The binder covered a surface built from helices, strands and loops, where hydrophobic side chains lay among charged ones, on a DUF4261 domain-containing protein from Eubacteriales. Every structure and binding change here came from computation, and none was observed in an experiment.

Target sequence: MKDIVTEIGFVIDWLSHPAELGCKPNKIQFTKRFTTEDGIECMIFKYKKNILSPWLLAISSDAGIFSEQQKYVQQTEVVDATKLIEFLKQYWINQANDKNDREERAKSAGTFVGFALLKEPLWDSTKFEKDYTTEWGENLIGNPEESVSAKVYSFPEFGEKTLLAISLVESPVTEDEIEYSAQSNYMWSEAAKVTKSHKAHLIISVLGADDAKVGARLYAKVITTICHDSNTLGLYHNQVVLQPSFIIDASKLMKKNMFPLLSLVWFALRRTEKGLSAYTVGLTALGKDEIEILDTNEAPSVLRDFLFNIVSYIVEEDVVLHAGETIGVDNKQRLKIDKSEGVNVKVESLKIVYV

Starting minibinder, 89 residues: MKSFTEEIFSASDAKSLEKVLKRLEEAMKNLDSDDLDDGYPLAKFEFLKPMLKMLLQKELGKPPKFHHGPEGSDDYDDDERARARRRKR

Modelled complex:
Amino acid sequence: MKDIVTEIGFVIDWLSHPAELGCKPNKIQFTKRFTTEDGIECMIFKYKKNILSPWLLAISSDAGIFSEQQKYVQQTEVVDATKLIEFLKQYWINQANDKNDREERAKSAGTFVGFALLKEPLWDSTKFEKDYTTEWGENLIGNPEESVSAKVYSFPEFGEKTLLAISLVESPVTEDEIEYSAQSNYMWSEAAKVTKSHKAHLIISVLGADDAKVGARLYAKVITTICHDSNTLGLYHNQVVLQPSFIIDASKLMKKNMFPLLSLVWFALRRTEKGLSAYTVGLTALGKDEIEILDTNEAPSVLRDFLFNIVSYIVEEDVVLHAGETIGVDNKQRLKIDKSEGVNVKVESLKIVYV
Amino acid sequence: MKSFTEEIFSASDAKSLEKVLKRLEEAMKNLDSDDLDDGYPLAKFEFLKPMLKMLLQKELGKPPKFHHGPEGSDDYDDDERARARRRKR
């Protein structure tokens, strides 16, 4: 059993850390020791930040030292402490899950595949290489033993295994797949009509990037250069057929040294009798779960902006969200996060409960 | 002449970006629709708005704050405060 004097010293030290409270408590007192139903031994403390402050509750257990700065109440101290222990346990579970989830997401991240829909079955890899270098100021390192219609490029600066592969297929993508994906592009009413006449496609793959965001930027640069070619009718990835001009516009963020999120993640909208849903396609390639917000009464622009801001947050801050957490902007917005089988995507996804 | 995209990416400061944002929002107000049918021209402007807002936030140096965490953290301030730490031995 730990000596109470030693434990008081640890609690004071923890409470005094600048990251925790920024100052030593004016007073701290041990009040009670108890054991939870799970067999966790806990010591209860009360403390004051300064002379005028109320008494606040702190706990220490084998799981750690913790305080929410809630008011100490003698009559409920064991109940209150038990709630803090449960919160602390959940916090460490989430920290461990965050590490495990990042490792699992990393296994599926860093691969990007798209299809450039071509008017004619022609692709000039030499022109592509020149155009890419002109646009991005970077040279492509090819393999001279490759066929004229299939090229592989190496990027040792991004990782020993990082490759770009571009293959010409002299036939269209299957008509049903393109028609559905073109119709889902609510920004481009002519998508199905324009792309119905494609005669060939490029398969564009970025593989093996150590950092998914580095691979994503490479992929975004490649598809942008391909979209400048007048032979490119559309870009198909993420269950949507995108207009070449949209890809070009979205890529301009990279020239401002910003991440080109709109090139890499589709923000889909679907209206049914239950309401308006918004969801992502393409986050898994970035090492994040797809997100769905289901059956709302919101206007399309409001819901899409909300989802975009969340996705921008998790990608820019390298955040992994977990079921059982909440998320919100500023102030008091706290929306629950669940994880379940996808409704609009074929994988398990995060559900943000929009209220 | 210039498209909104050209105006957004040619703007050199936050005031210029704010002016383009106001013009974009006014143009969108005149086209507002909840309908997702084919030929939804407002949707193209809807994606320009977040791009413009990202650029504006970068120029102002004031990214929006988000909060996420375990259920029950709803009572905490936005300020970074340590709520839990393992003891180091």

The starting design served as the current lead, although it could not be placed reliably on the target.

## Step 1: position 68

When histidine 68 to glutamate was introduced, predicted binding held steady. This put a negative charge on the binder's strand, but neither version had a dependable pose from which to read contacts. The mutation was dropped.

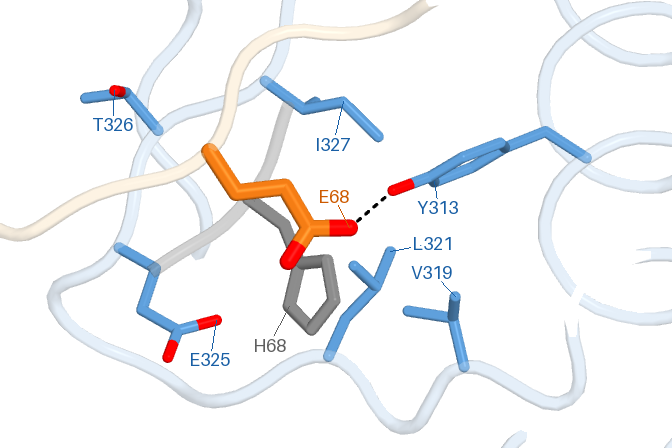
Histidine 68 to glutamate, with the old side chain gray, the new one orange, and target residues including Tyr313, Leu321 and Glu325 blue. Only one of the repeated predictions is pictured each time, with dashes for its possible hydrogen bonds; the text goes by what most predictions agree on, which may be fewer bonds.

## Step 2: positions 66, 71 and 80

Bottom line on phenylalanine 66 to histidine, glutamate 71 to aspartate and glutamate 80 to arginine: predicted binding was essentially unaffected. A more polar ring, a shorter acid and a charge reversal, all in loops, left the placement uncertain. None was kept.

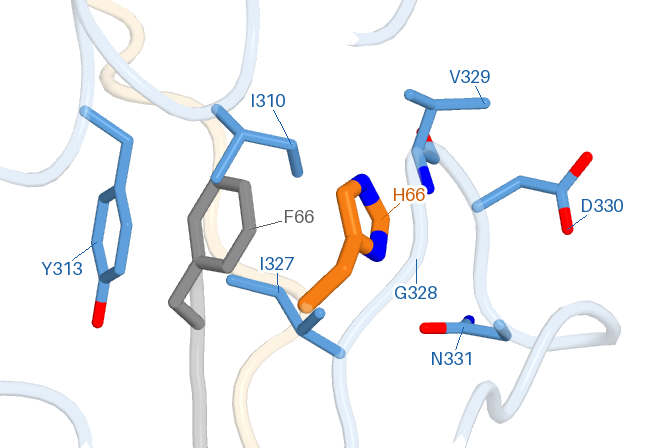
Phenylalanine 66 to histidine, with target Ile310, Tyr313, Ile327 and Val329.

## Step 3: position 43

So, the alanine 43 to glycine variant versus the current lead: they were predicted to bind about the same. Losing the methyl group could loosen the binder's third helix, but no penalty emerged while the pose was unresolved. Ala43 stayed.

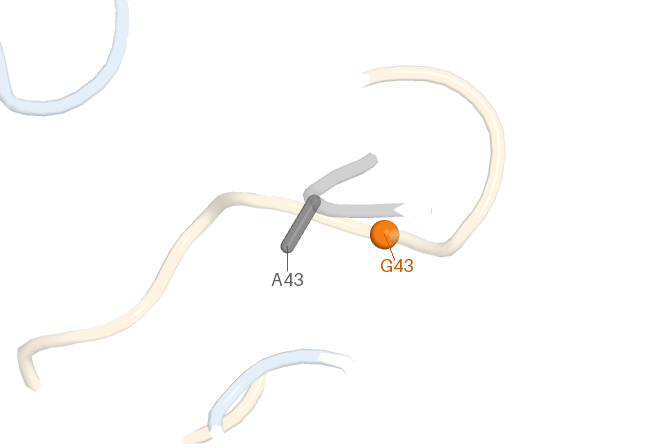
Alanine 43 to glycine, with the old binder overlaid on the new pose and no target residue near enough to draw.

## Step 4: position 38

The aspartate 38 to serine variant's affinity was estimated to be close to the current lead's. Trading a loop's negative charge for a small hydroxyl group produced no trustworthy interface, so Asp38 remained.

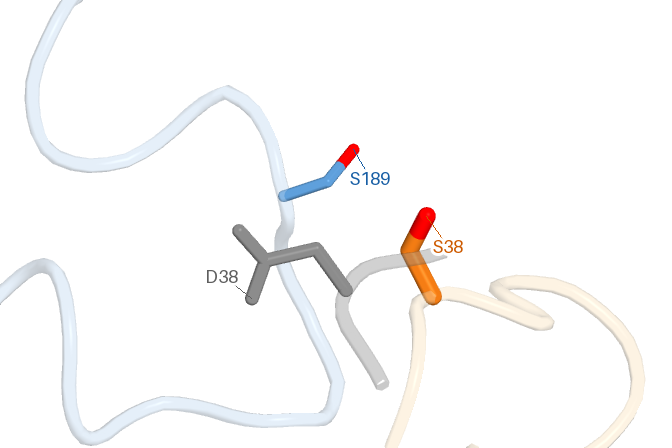
Aspartate 38 to serine near target Ser189, with the old binder overlaid on the new pose.

## Step 5: position 39

With glycine 39 to serine, the prediction again showed steady binding. Serine generally restricts a loop more than glycine does, yet the binder still had no settled position. The lead was unchanged.

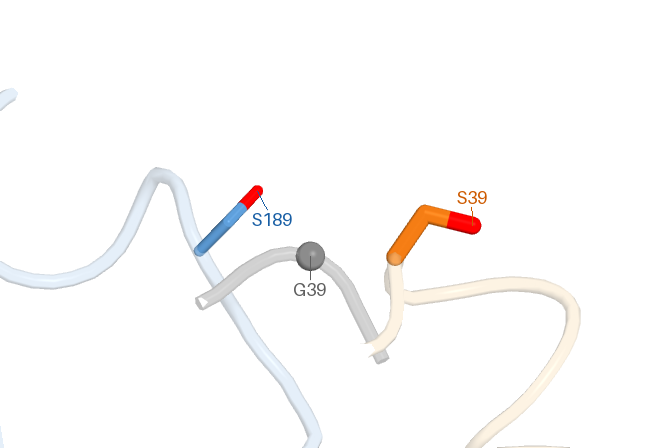
Glycine 39 to serine, with target Ser189.

## Step 6: positions 9, 55 and 85

The verdict on phenylalanine 9 to leucine, leucine 55 to isoleucine and arginine 85 to phenylalanine: little change in modelled binding. Reshaping two hydrophobic helix residues and making a charged loop residue aromatic did not resolve the docking, and all three were discarded.

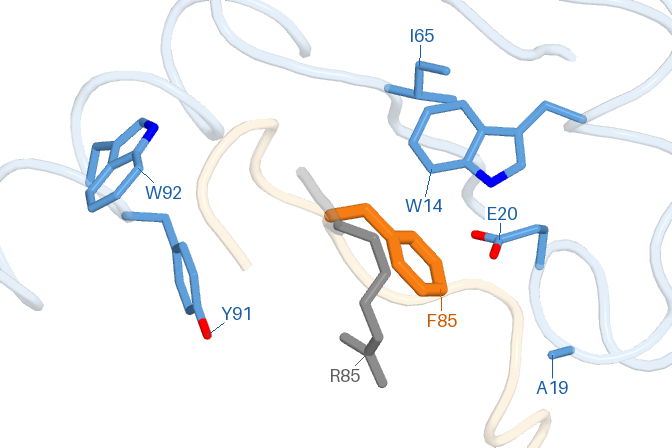
Arginine 85 to phenylalanine, with target Trp14, Tyr91 and Trp92.

## Step 7: positions 68, 74 and 78

Set against the current lead, a variant with histidine 68 to methionine, aspartate 74 to tryptophan and aspartate 78 to glutamine was expected to bind similarly. It added hydrophobic bulk and removed two acids from the binder's fourth helix without finding a clear pose, and was not kept.

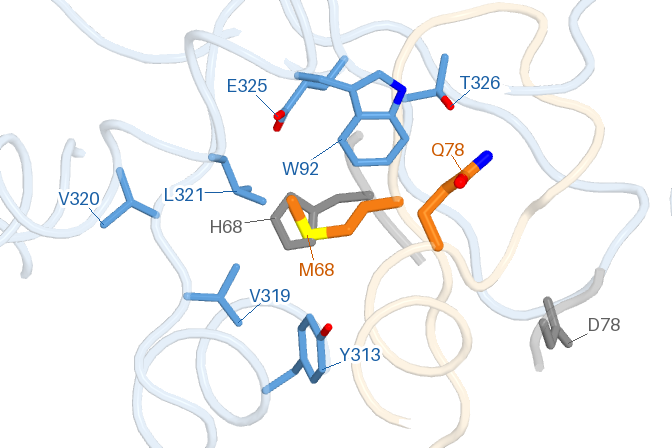
Histidine 68 to methionine and aspartate 78 to glutamine, with target Trp92, Tyr313 and Leu321 and the old binder overlaid on the new pose.

## Step 8: positions 71, 81 and 84

For glutamate 71 to leucine, arginine 81 to aspartate and alanine 84 to glycine, estimated affinity stayed near the current lead's. These altered loop charge and flexibility, but the placement remained doubtful and the lead stood.

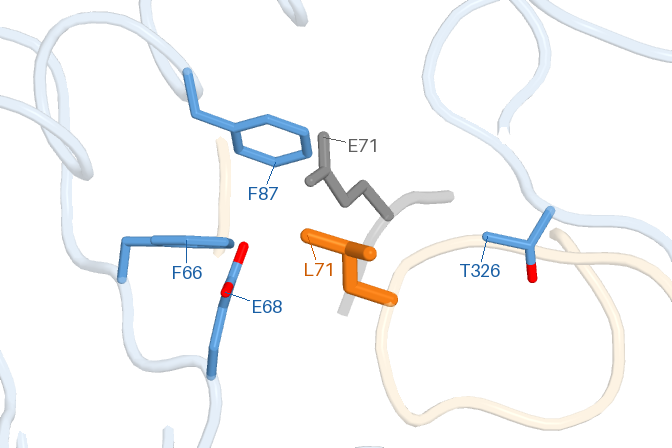
Glutamate 71 to leucine, with target Phe66, Glu68, Phe87 and Thr326 and the old binder overlaid on the new pose.

## Step 9: positions 5, 49 and 68

Introducing threonine 5 to glutamine, lysine 49 to glutamate and histidine 68 to alanine gave looser predicted binding. With neither design reliably docked, contacts could not explain the loss, and no single mutation could be blamed. The set was rejected.

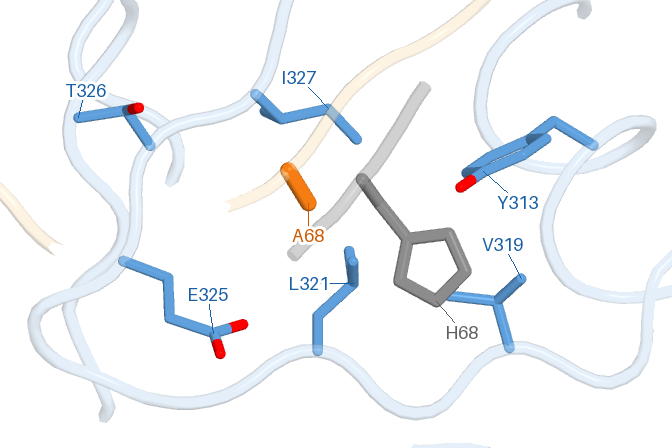
Histidine 68 to alanine, with target Tyr313, Leu321 and Glu325.

## Step 10: position 9

Bottom line on phenylalanine 9 to aspartate: computed binding barely moved. Replacing an aromatic ring with an acid in the binder's first helix was chemically drastic, but there may have been no established interface to disrupt. Phe9 stayed.

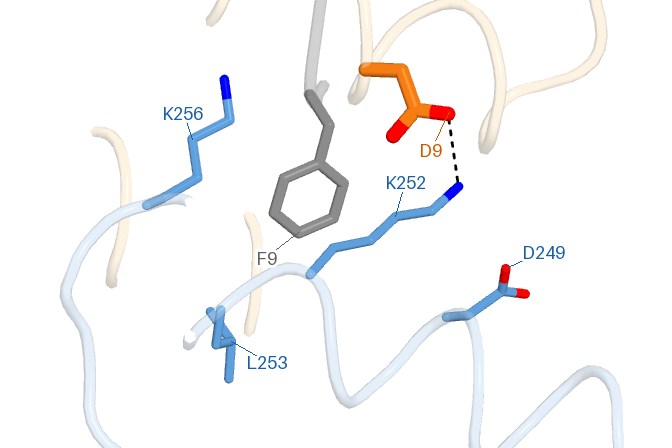
Phenylalanine 9 to aspartate, with target Asp249, Lys252, Leu253 and Lys256.

## Step 11: position 50

So, the proline 50 to aspartate variant versus the current lead: the variant was predicted to bind far tighter. Where the proline version had no dependable pose, the binder now docked, with Asp50 forming a salt bridge to target Arg304 and resting against target Phe308. It also lay near target Asp305, a potentially repulsive neighbour.

Two effects plausibly contributed. Proline lacks a backbone amide hydrogen and tends to distort helices, so removing it may have steadied the binder's third helix, while the new carboxylate gave the target arginine a partner. This swap could not separate the two. The variant became the current lead.

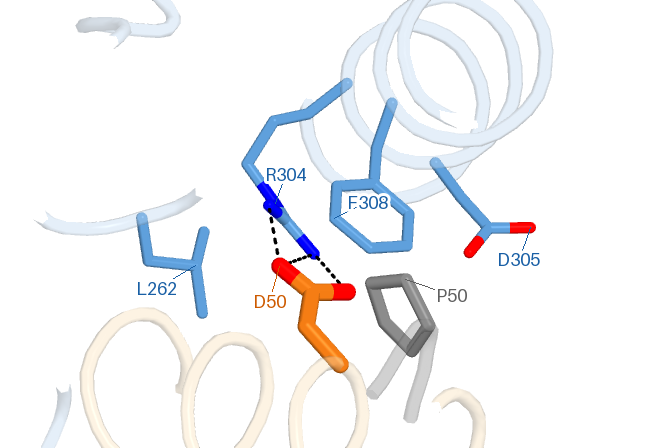
Proline 50 to aspartate, with target Leu262, Arg304, Asp305 and Phe308.

## Step 12: position 53

The lysine 53 to histidine variant's affinity was estimated to be about that of the current lead. Binder Lys53 had formed a salt bridge with target Asp305, whereas the shorter, mostly neutral histidine made no consistent contact. Meanwhile, binder Met54 gained packing against target Met258. Either the bridge was worth little or that packing perhaps compensated. Lys53 was retained.

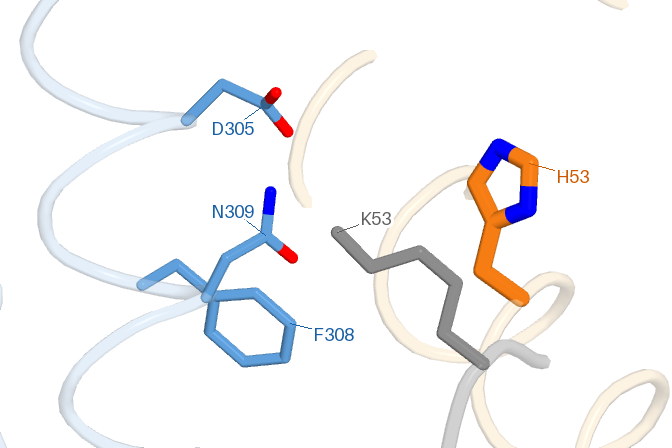
Lysine 53 to histidine, with target Asp305, Phe308 and Asn309.

## Step 13: positions 5, 66 and 88

When threonine 5 to isoleucine, phenylalanine 66 to methionine and lysine 88 to arginine went in together, predicted binding tightened. Binder Ile5 kept threonine's contact with target Lys252 and also reached Asp249. Flexible Met66 occupied the same largely hydrophobic patch as phenylalanine, including target Ile310, Tyr313, Ile327 and Val329. Arg88 lay against target Trp92, a suitable partner for a flat guanidinium group, where lysine had made no lasting contact.

Elsewhere, binder Pro64 and His68 picked up target Glu317 and Tyr313, respectively, while binder Met51 lost target Asp249. No mutation could be credited alone, and all three entered the current lead.

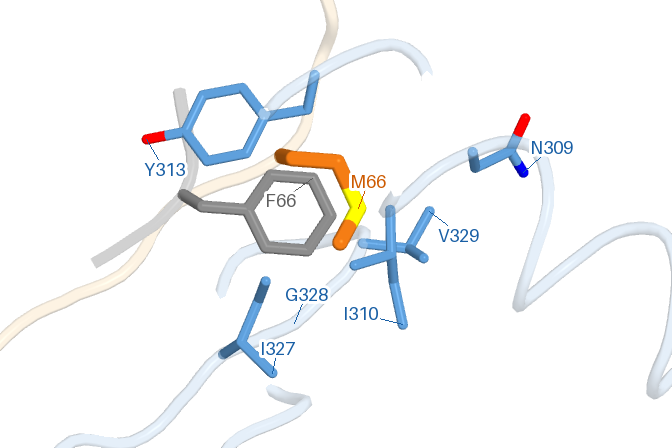
Phenylalanine 66 to methionine, with target Ile310, Tyr313, Ile327 and Val329.

## Step 14: positions 47, 50 and 55

The verdict on phenylalanine 47 to glutamine, aspartate 50 to glutamate and leucine 55 to phenylalanine: far poorer predicted binding. Binder Phe47 had nestled among target Tyr186, Met187, Phe246, Leu262, Phe267 and Arg304. Glutamine held on only to Phe246, adding a hydrogen bond to its backbone. Binder Glu50 preserved the Arg304 salt bridge, and Phe55 touched target Leu253, Lys256 and Met258 as leucine had.

Binder Asp34 also lost its hold on target Pro300 and Ser301, although binder Lys44 and Met51 gained contacts with target Asp249. Putting a polar amide in a greasy pocket seemed the likeliest cause, but it was never tested alone. The set was rejected.

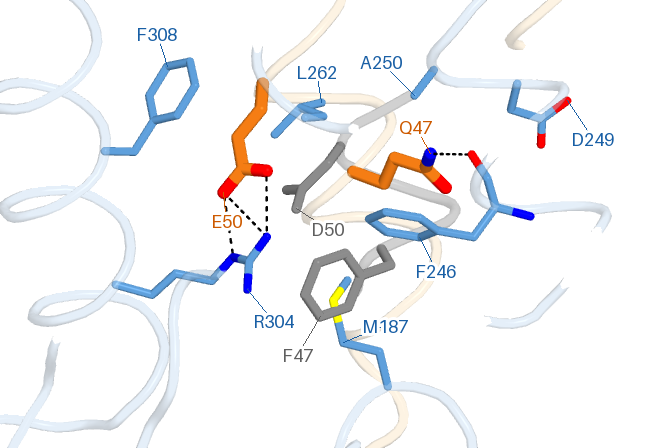
Phenylalanine 47 to glutamine and aspartate 50 to glutamate, with target Met187, Phe246, Leu262, Arg304 and Phe308.

## Step 15: position 67

Compared with the current lead, the histidine 67 to tyrosine variant was expected to bind tighter. Both residues joined the binder's strand to target Gly328 through a backbone hydrogen bond and touched target Asp330. Tyrosine also covered target Val329 and Asn331, so its larger ring probably reinforced that pairing.

Elsewhere, binder Phe47 gained target Asp249 and Ala250 but lost Arg304, binder Pro64 gained target Ser312, and binder His68 lost target Val319 and Ile327. The mutation was kept.

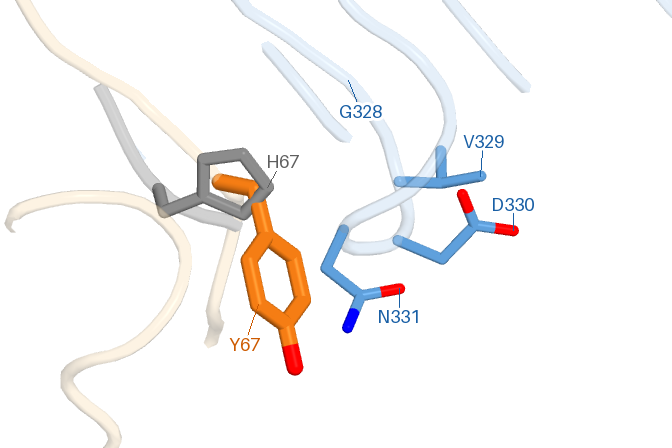
Histidine 67 to tyrosine, with target Gly328, Val329, Asp330 and Asn331 and the old binder overlaid on the new pose.

## What the predictions favored

The best design carried Ile5, Asp50, Met66, Tyr67 and Arg88. It had a confidently modelled interface and far better predicted binding than the start.

Final sequence: MKSFIEEIFSASDAKSLEKVLKRLEEAMKNLDSDDLDDGYPLAKFEFLKDMLKMLLQKELGKPPKMYHGPEGSDDYDDDERARARRRRR

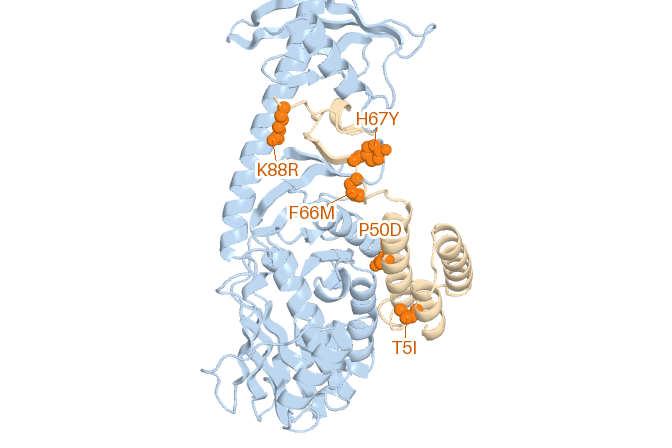
The final complex, with the target pale blue, the binder pale orange and side chains that differ from the start as orange spheres.

Above all, the predictions favored aspartate at binder position 50, facing target Arg304. Around it, the binder's third helix presented hydrophobic Phe47, Met51, Met54 and Leu55 to the patch containing target Phe246, Leu253 and Leu262. At a second site, they favored a hydrophobic residue at binder position 66 against target Tyr313 and Ile327, followed by tyrosine at 67 on a strand paired with the target's backbone. The binder's positive charge at 53 appeared dispensable.

The things to avoid were proline at binder position 50 and, less certainly, a polar replacement for Phe47. Mutations that looked neutral before the binder had a defined pose offered little assurance of being tolerated in the finished interface.